# Substitutions in a nanobody against a putative quinol monooxygenase

The target, a putative quinol monooxygenase from Planomonospora: MTDDTLLLRATFQIREEALEAFTDHARALVDAARSEKGVLSYEVLQDPDRPGRYVFLEEYADDDAMRTHMASELVQSYLRRLPRWLAAPATARVGGVRPLDRFSIDPA

The starting nanobody: QVQLVESGGGLVQAGGSLRLSCAASRSDIIIDIMGWYRQAPGKQRELVADILRNGSTEYADSVKGRFTIARDNAKNTAYLQMNSLKPEDTAVYYCNAISVWGYLSSLWGQGTQVTVSS

In silico complex, binder last:
């Protein structure tokens, strides 16, 4: 049994008319997640070549941290709104991440 | 592998009542949100009502006071009681379930016709 961290990647295609509401909610999610115990990283990224496509990249220390976040009011509110915001089906993958070699380049 | 089994619906006179049911084919998974949307010919699908596991509900303004949503978490089943039905409630009603755990993010039922005659 290993103490793997969990990586979650979720992808959303958002209707143009829902973009403002979606990004406002996404900012609230990121802000709240930064203060949650066991949330190691939480980012929302936009694909520069695909307008309206957003990716959530989330890292959790363990299953309990992820379950606590998913049960939070902000996530539940997001899920409640999502069918009306989506232009295409949302997808997500989650899995354990084993430590691997890390690479970095320092800024000048 | 998870399906939504819908029942209820049909033809009813204005002022009448109908009760829709929606059961997930598995009771051993957590479903965060269950609810109904409806779509009338030529219109976009609109929220009717939804309910969280903790019992929190939301309703479209057009159905408040007339429709009640409830769920049985042990059976992963939701119920929509529709009272004081109006011809404007005529639509196909689609059950929706959202789960972030286990197998899926979203499921839709095949839809149930509700027709309210004047």
């Amino acid at each position: 049994m290993t103490d793997d961290t969990l990586l979650l990647r979720a992808t959303f295609q958002i209707r143009e008319e829902a973009l403002e509401a979606f990004t406002d909610h996404a900012r609230a999610l990121v802000d709240a997640a930064r203060s949650e115990k066991g949330v190691l990283s939480y980012e929302v990224l936009q694909d520069p070549d695909r307008p309206g496509r957003y990716v959530f990249l989330e890292e959790y220390a363990d299953d309990d941290a992820m379950r606590t976040h998913m049960a939070s009011e902000l996530v539940q509110s997001y899920l409640r709104r999502l069918p009306r915001w989506l232009a295409a089906p949302a997808t997500a993958r989650v899995g354990g991440v084993r430590p691997l070699d890390r690479f970095s380049i320092d800024p000048a | 592998q998870v399906q939504l089994v819908e029942s209820g619906g049909g033809l009813v006179q204005a002022g009448g009542s109908l009760r829709l049911s929606c059961a997930a084919s598995r009771s051993d998974i957590i479903i965060d949100i269950m609810g109904w949307y409806r779509q009338a010919p030529g219109k976009q699908r609109e929220l009717v009502a939804d309910i969280l596991r903790n019992g929190s509900t939301e309703y479209a303004d057009s159905v408040k006071g007339r429709f009640t949503i409830a769920r049985d978490n042990a059976k992963n089943t939701a119920y929509l009681q529709m009272n004081s039905l109006k011809p404007e409630d005529t639509a196909v009603y689609y059950c929706n379930a959202i789960s972030v755990w286990g197998y899926l993010s979203s499921l839709w039922g095949q839809g149930t016709q509700v027709t309210v005659s004047s």

The site was largely helical, with the target's hydrophobic Met66, Met70, Leu79 and Pro83 alongside Gln76 and the charged Asp63, Arg67, Arg80, Arg81 and Arg84. Numbering is sequential along each chain, without an antibody scheme. All structures and binding changes here were computed, not measured.

## I33V, W101Y, G102R and S105G

With these substitutions, predicted binding strengthened greatly. In CDR3, Tyr101 kept tryptophan's contacts with target Met66 and Arg67 and added a hydrogen bond to Asp63. Arg102, replacing an uninvolved glycine, formed a salt bridge with that aspartate and touched Met66. Val33 in CDR1 preserved the contacts with target Leu79 and Arg80, and position 105 stayed uninvolved. Engaging Asp63 plausibly helped, though no substitution was isolated. This became the running best.

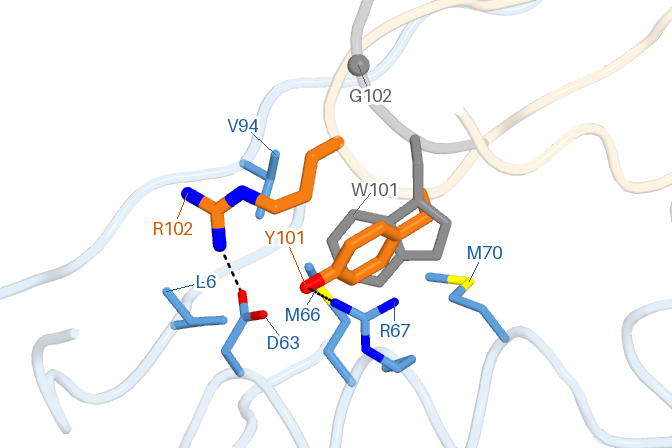
W101Y and G102R near target Asp63, Met66 and Arg67, with old side chains gray, new ones orange and target residues blue. Each close-up shows one of several predicted models, with close polar atoms joined by dashes; the text counts only contacts that most of the models share.

## L52I, S56R and I98Q

This variant was likely a far poorer binder than the running best. In CDR2, Ile52 still met target Gln76 and Arg80, while Arg56 traded one of serine's hydrogen bonds to Arg80 for a salt bridge with Glu73. Gln98 in CDR3 stayed against target Pro83 and hydrogen-bonded to Leu79's backbone. The new polar contacts may not have repaid putting an amide on a hydrophobic patch.

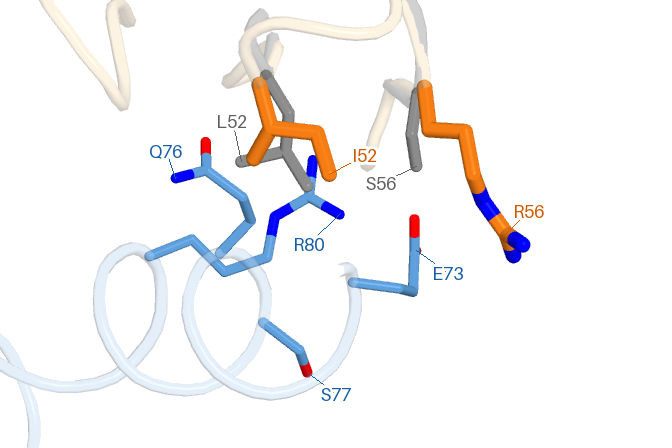
L52I and S56R near target Glu73, Gln76 and Arg80.

## V33A and D50Q

In this variant, the modelled bond with the target was much weaker, and no reliable pose emerged. Alanine offered less surface for target Leu79 and Arg80, and neutral glutamine could not reproduce the salt bridge from CDR2's Asp50 to Arg80. Either loss could have mattered.

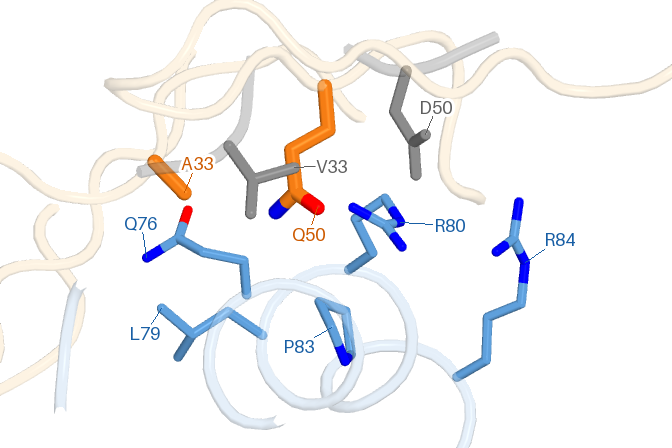
V33A and D50Q near target Leu79 and Arg80.

## I30E, D50E, S56R and R102F

When these were applied, predicted binding fell sharply, leaving the pose uncertain. Ile30 in CDR1 had only grazed target Arg67. Glu50 kept its charge but was longer, Arg56 brought positive charge near target Arg80, and Phe102 could not form a salt bridge with Asp63.

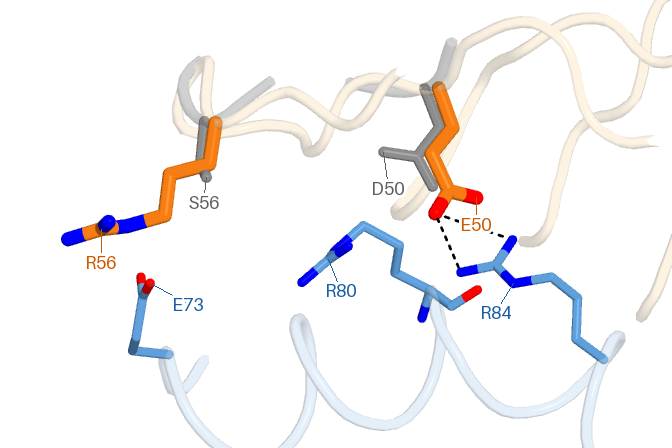
D50E and S56R near target Glu73, Arg80 and Arg84.

## T57E, E58I and Y101K

These likely made a much poorer binder, and the pose changed. In CDR2, Ile58 lay against target Arg80, Arg81 and Arg84 but lacked glutamate's salt bridges to the first two. Position 57, previously marginal, gained a backbone hydrogen bond to Arg84. Lys101 kept none of tyrosine's contacts, so both ends of the interface lost interactions.

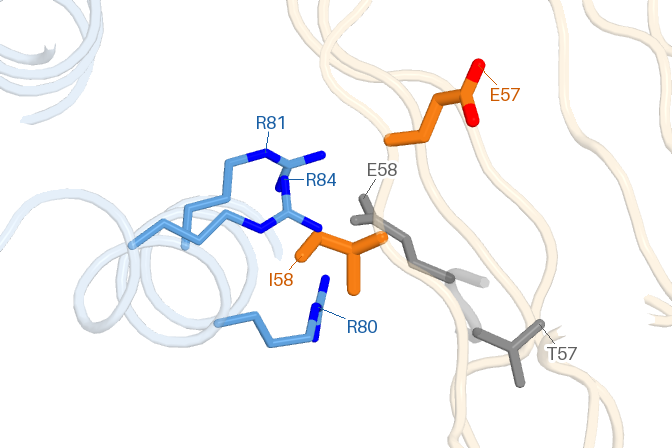
T57E and E58I near target Arg80, Arg81 and Arg84.

## I30P, D50S and S56E

Here the predicted bond was weaker than in the running best. Ser50 still touched target Arg80, but the salt bridge now came from Glu56, apparently an inadequate replacement. Pro30 made no lasting contact. Binder Glu58 also lost its bridge to target Arg81, and Tyr101 its packing against Arg67.

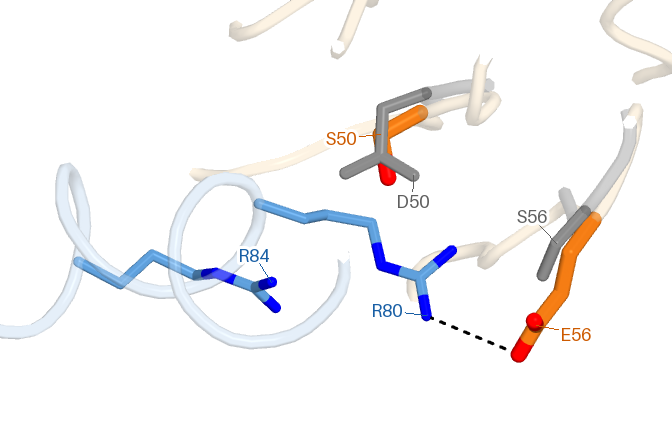
D50S and S56E near target Arg80 and Arg84.

## I30E, L52E, S56E and V100T

With this set, computed binding weakened greatly. Glu52 added a salt bridge to target Arg80, but Glu56 gave up serine's hydrogen bonds and sat near target Glu73, suggesting repulsion. Thr100 in CDR3 met target Leu79 with a more polar side chain than valine, and Glu30 was uninvolved.

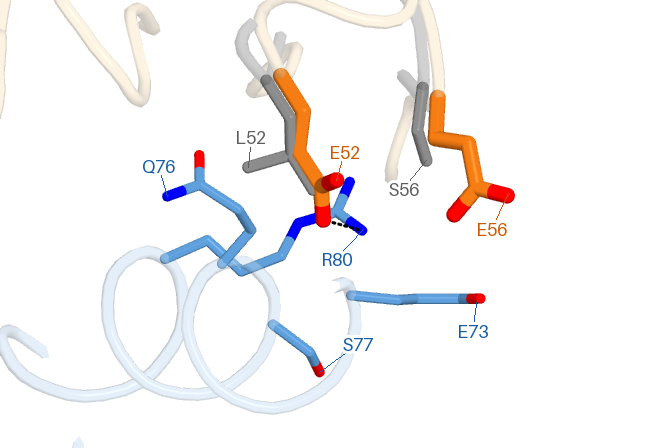
L52E and S56E near target Glu73, Gln76 and Arg80.

## V33E, D50Y, I51Q and E58K

This was likely a far poorer binder, with no dependable pose. Tyr50 and Lys58 removed the acids paired with target Arg80 and Arg81, and lysine probably repelled those arginines. Glu33 put charge where valine had met target Leu79. Ile51 in CDR2 had been peripheral.

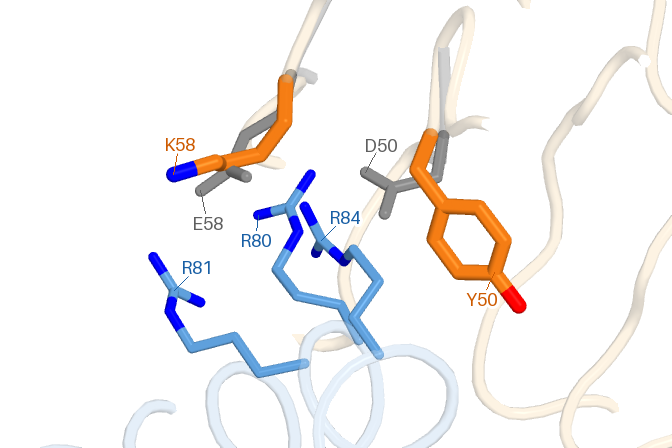
D50Y and E58K near target Arg80, Arg81 and Arg84, with the variant laid onto the earlier pose.

## I51L and L52M

In the I51L and L52M variant, the modelled bond was much weaker. Leu51 brushed target Arg80 as isoleucine had, and Met52 retained leucine's contacts with Gln76 and Arg80. The contacts did not explain the drop.

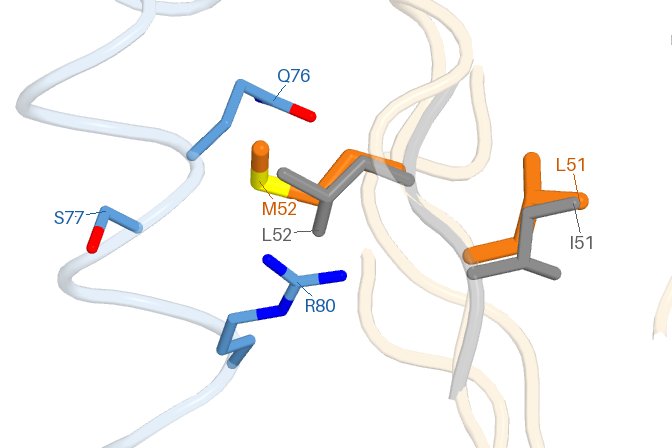
I51L and L52M near target Gln76, Ser77 and Arg80.

## Y101H and L104F

When this CDR3 pair was applied, predicted binding strengthened. His101 only grazed target Arg67, giving up tyrosine's hydrogen bond to Asp63 and its packing. Position 104 had no steady contact before or after, while framework Tyr37 gained contact with target Arg84. These changes left the gain largely unexplained, but the pair was carried forward.

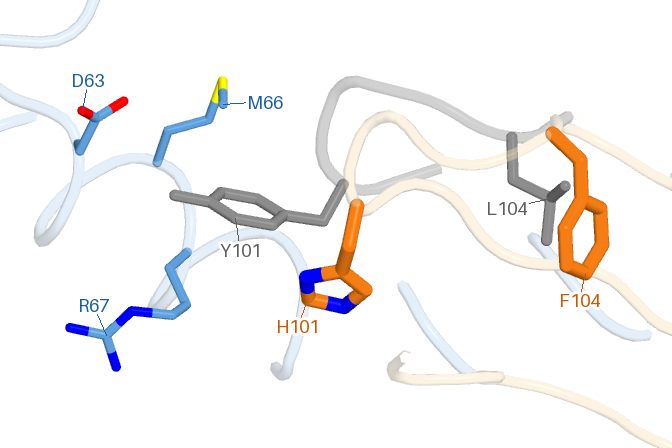
Y101H and L104F near target Asp63, Met66 and Arg67.

## D32R, D50S, L52A and E58Q

These likely gave a far poorer binder than the new running best, and no pose could be trusted. Asp32 in CDR1 had hydrogen-bonded to target Gln76 and touched Leu79. Replacing it, Asp50 and Glu58 stripped negative charge facing an arginine-rich site, while Ala52 offered less packing surface.

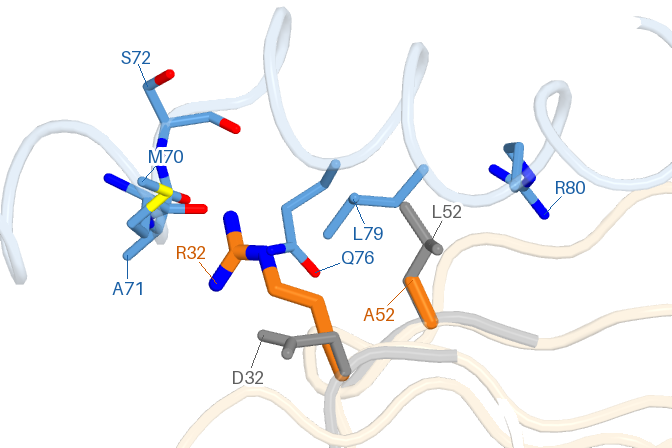
D32R and L52A near target Gln76, Leu79 and Arg80, with the variant laid onto the earlier pose.

## L52K, T57L and I98L

Here the predicted bond was much weaker and the pose unresolved. Lys52 put a positive side chain where leucine had met target Arg80, a plausible source of repulsion. Leu98 changed the branching against target Leu79 and Pro83. Thr57 had contributed little contact.

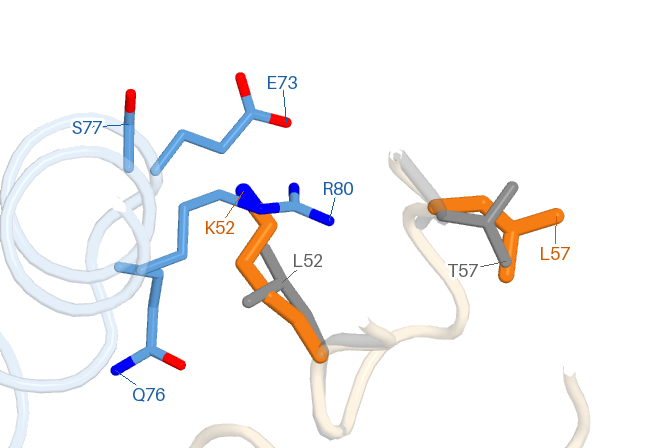
L52K and T57L near target Gln76 and Arg80, with the variant laid onto the earlier pose.

## D32Q, D50K and I98R

With these, modelled binding dropped steeply and no convincing pose remained. Lys50 reversed the charge facing target Arg80, Gln32 neutralized the partner of Gln76, and Arg98 put charge where isoleucine had covered Leu79 and Pro83. All could have contributed.

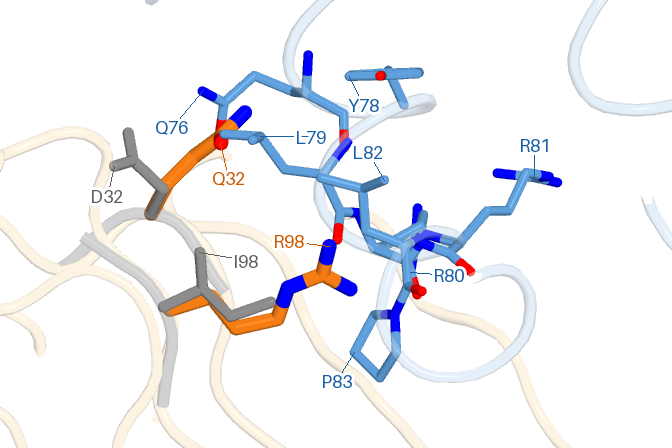
D32Q and I98R near target Gln76, Leu79 and Pro83, with the variant laid onto the earlier pose.

## V33A, S56H, I98F and V100I

This variant was likely a much poorer binder, again without a reliable pose. Binder Val33, Ile98 and Val100 had all met target Leu79, with Val100 also reaching Met70. Shrinking one and enlarging the others may have spoiled that fit. His56 removed the serine hydroxyl beside target Arg80.

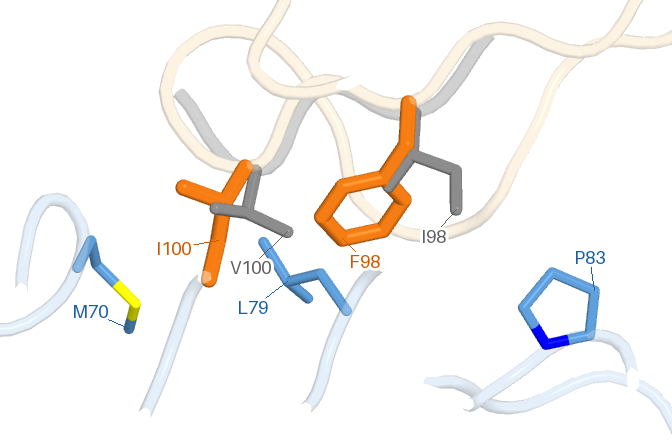
I98F and V100I near target Met70, Leu79 and Pro83, with the variant laid onto the earlier pose.

## S56D, H101Y and Y103G

In this variant, the predicted bond was stronger than in the running best. Asp56 kept the backbone hydrogen bond to target Arg80 and added a salt bridge. Restored Tyr101 hydrogen-bonded to target Asp63 and lay against Met66, Arg67 and Met70. Position 103 in CDR3 remained uninvolved. Either new interaction could have helped, and all three substitutions were kept.

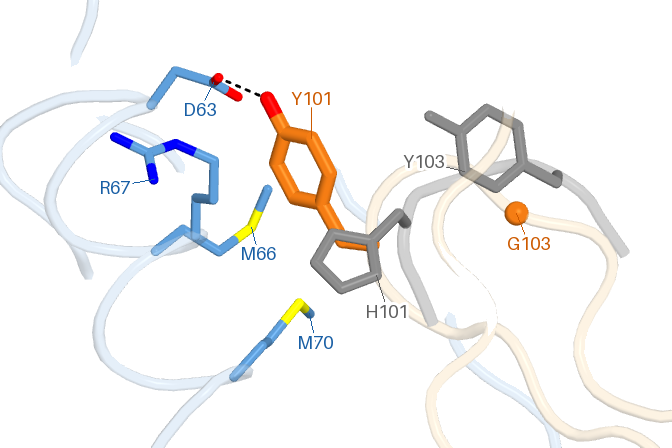
H101Y and Y103G near target Asp63, Met66, Arg67 and Met70.

## D56S, T57I and Y101K

When these were applied, computed binding weakened greatly and the pose shifted. Ser56 lost the salt bridge to target Arg80 and hydrogen-bonded to Arg81 instead, while Ile57 skimmed Arg81 and Arg84. Lys101 again held no steady contact. Serine had been tolerated at 56 before, which cast more suspicion on the other substitutions.

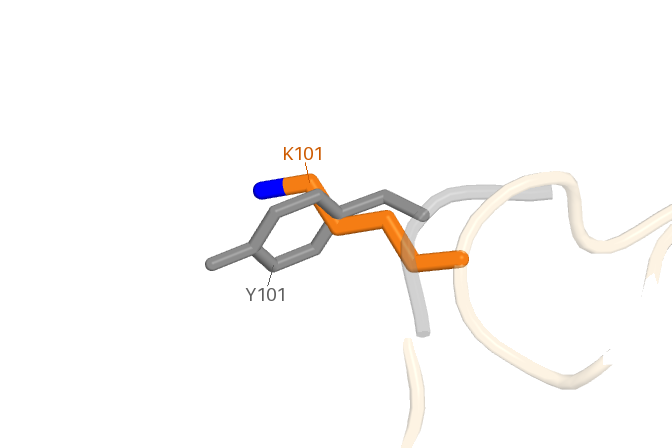
Y101K, with the old binder laid onto the new pose and no target residue close enough to draw.

## What the target wants from a binder

The best design overall carried I33V, S56D, W101Y, G102R, Y103G, L104F and S105G. It had a confidently modelled interface and was predicted to bind far better than the start.

Its sequence: QVQLVESGGGLVQAGGSLRLSCAASRSDIIIDVMGWYRQAPGKQRELVADILRNGDTEYADSVKGRFTIARDNAKNTAYLQMNSLKPEDTAVYYCNAISVYRGFGSLWGQGTQVTVSS

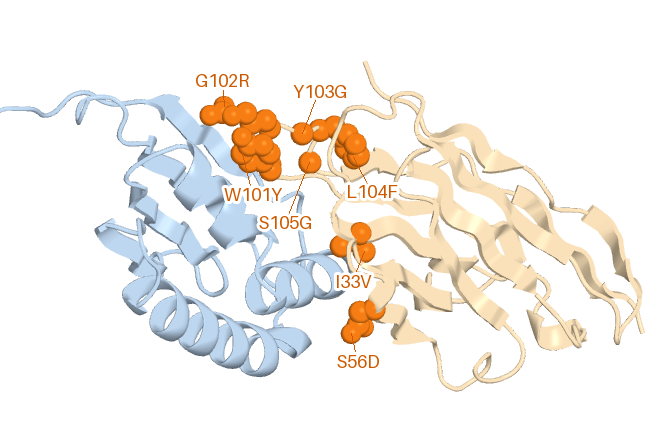
The final complex, with the target pale blue, the binder pale orange and side chains differing from the start as orange spheres.

The predictions favored acids in CDR2: Asp50, Asp56 and Glu58 around target Arg80, with Glu58 also reaching Arg81. Binder Val33, Ile98 and Val100 supplied compact hydrophobic side chains around target Leu79, while Asp32 and Leu52 met Gln76 and framework Tyr37 and Leu47 met Arg84. At the other end, binder Tyr101 and Arg102 engaged target Asp63, although histidine was also tolerated at 101.

The predictions disfavored positive charge in CDR2, lysine at 101, and any tested replacement of Asp50, Leu52, Glu58 or Ile98. Extra acid was not automatically useful, as variants with glutamate at 52 or 56 fared worse. Since substitutions always came in groups, each single-position preference remains an inference.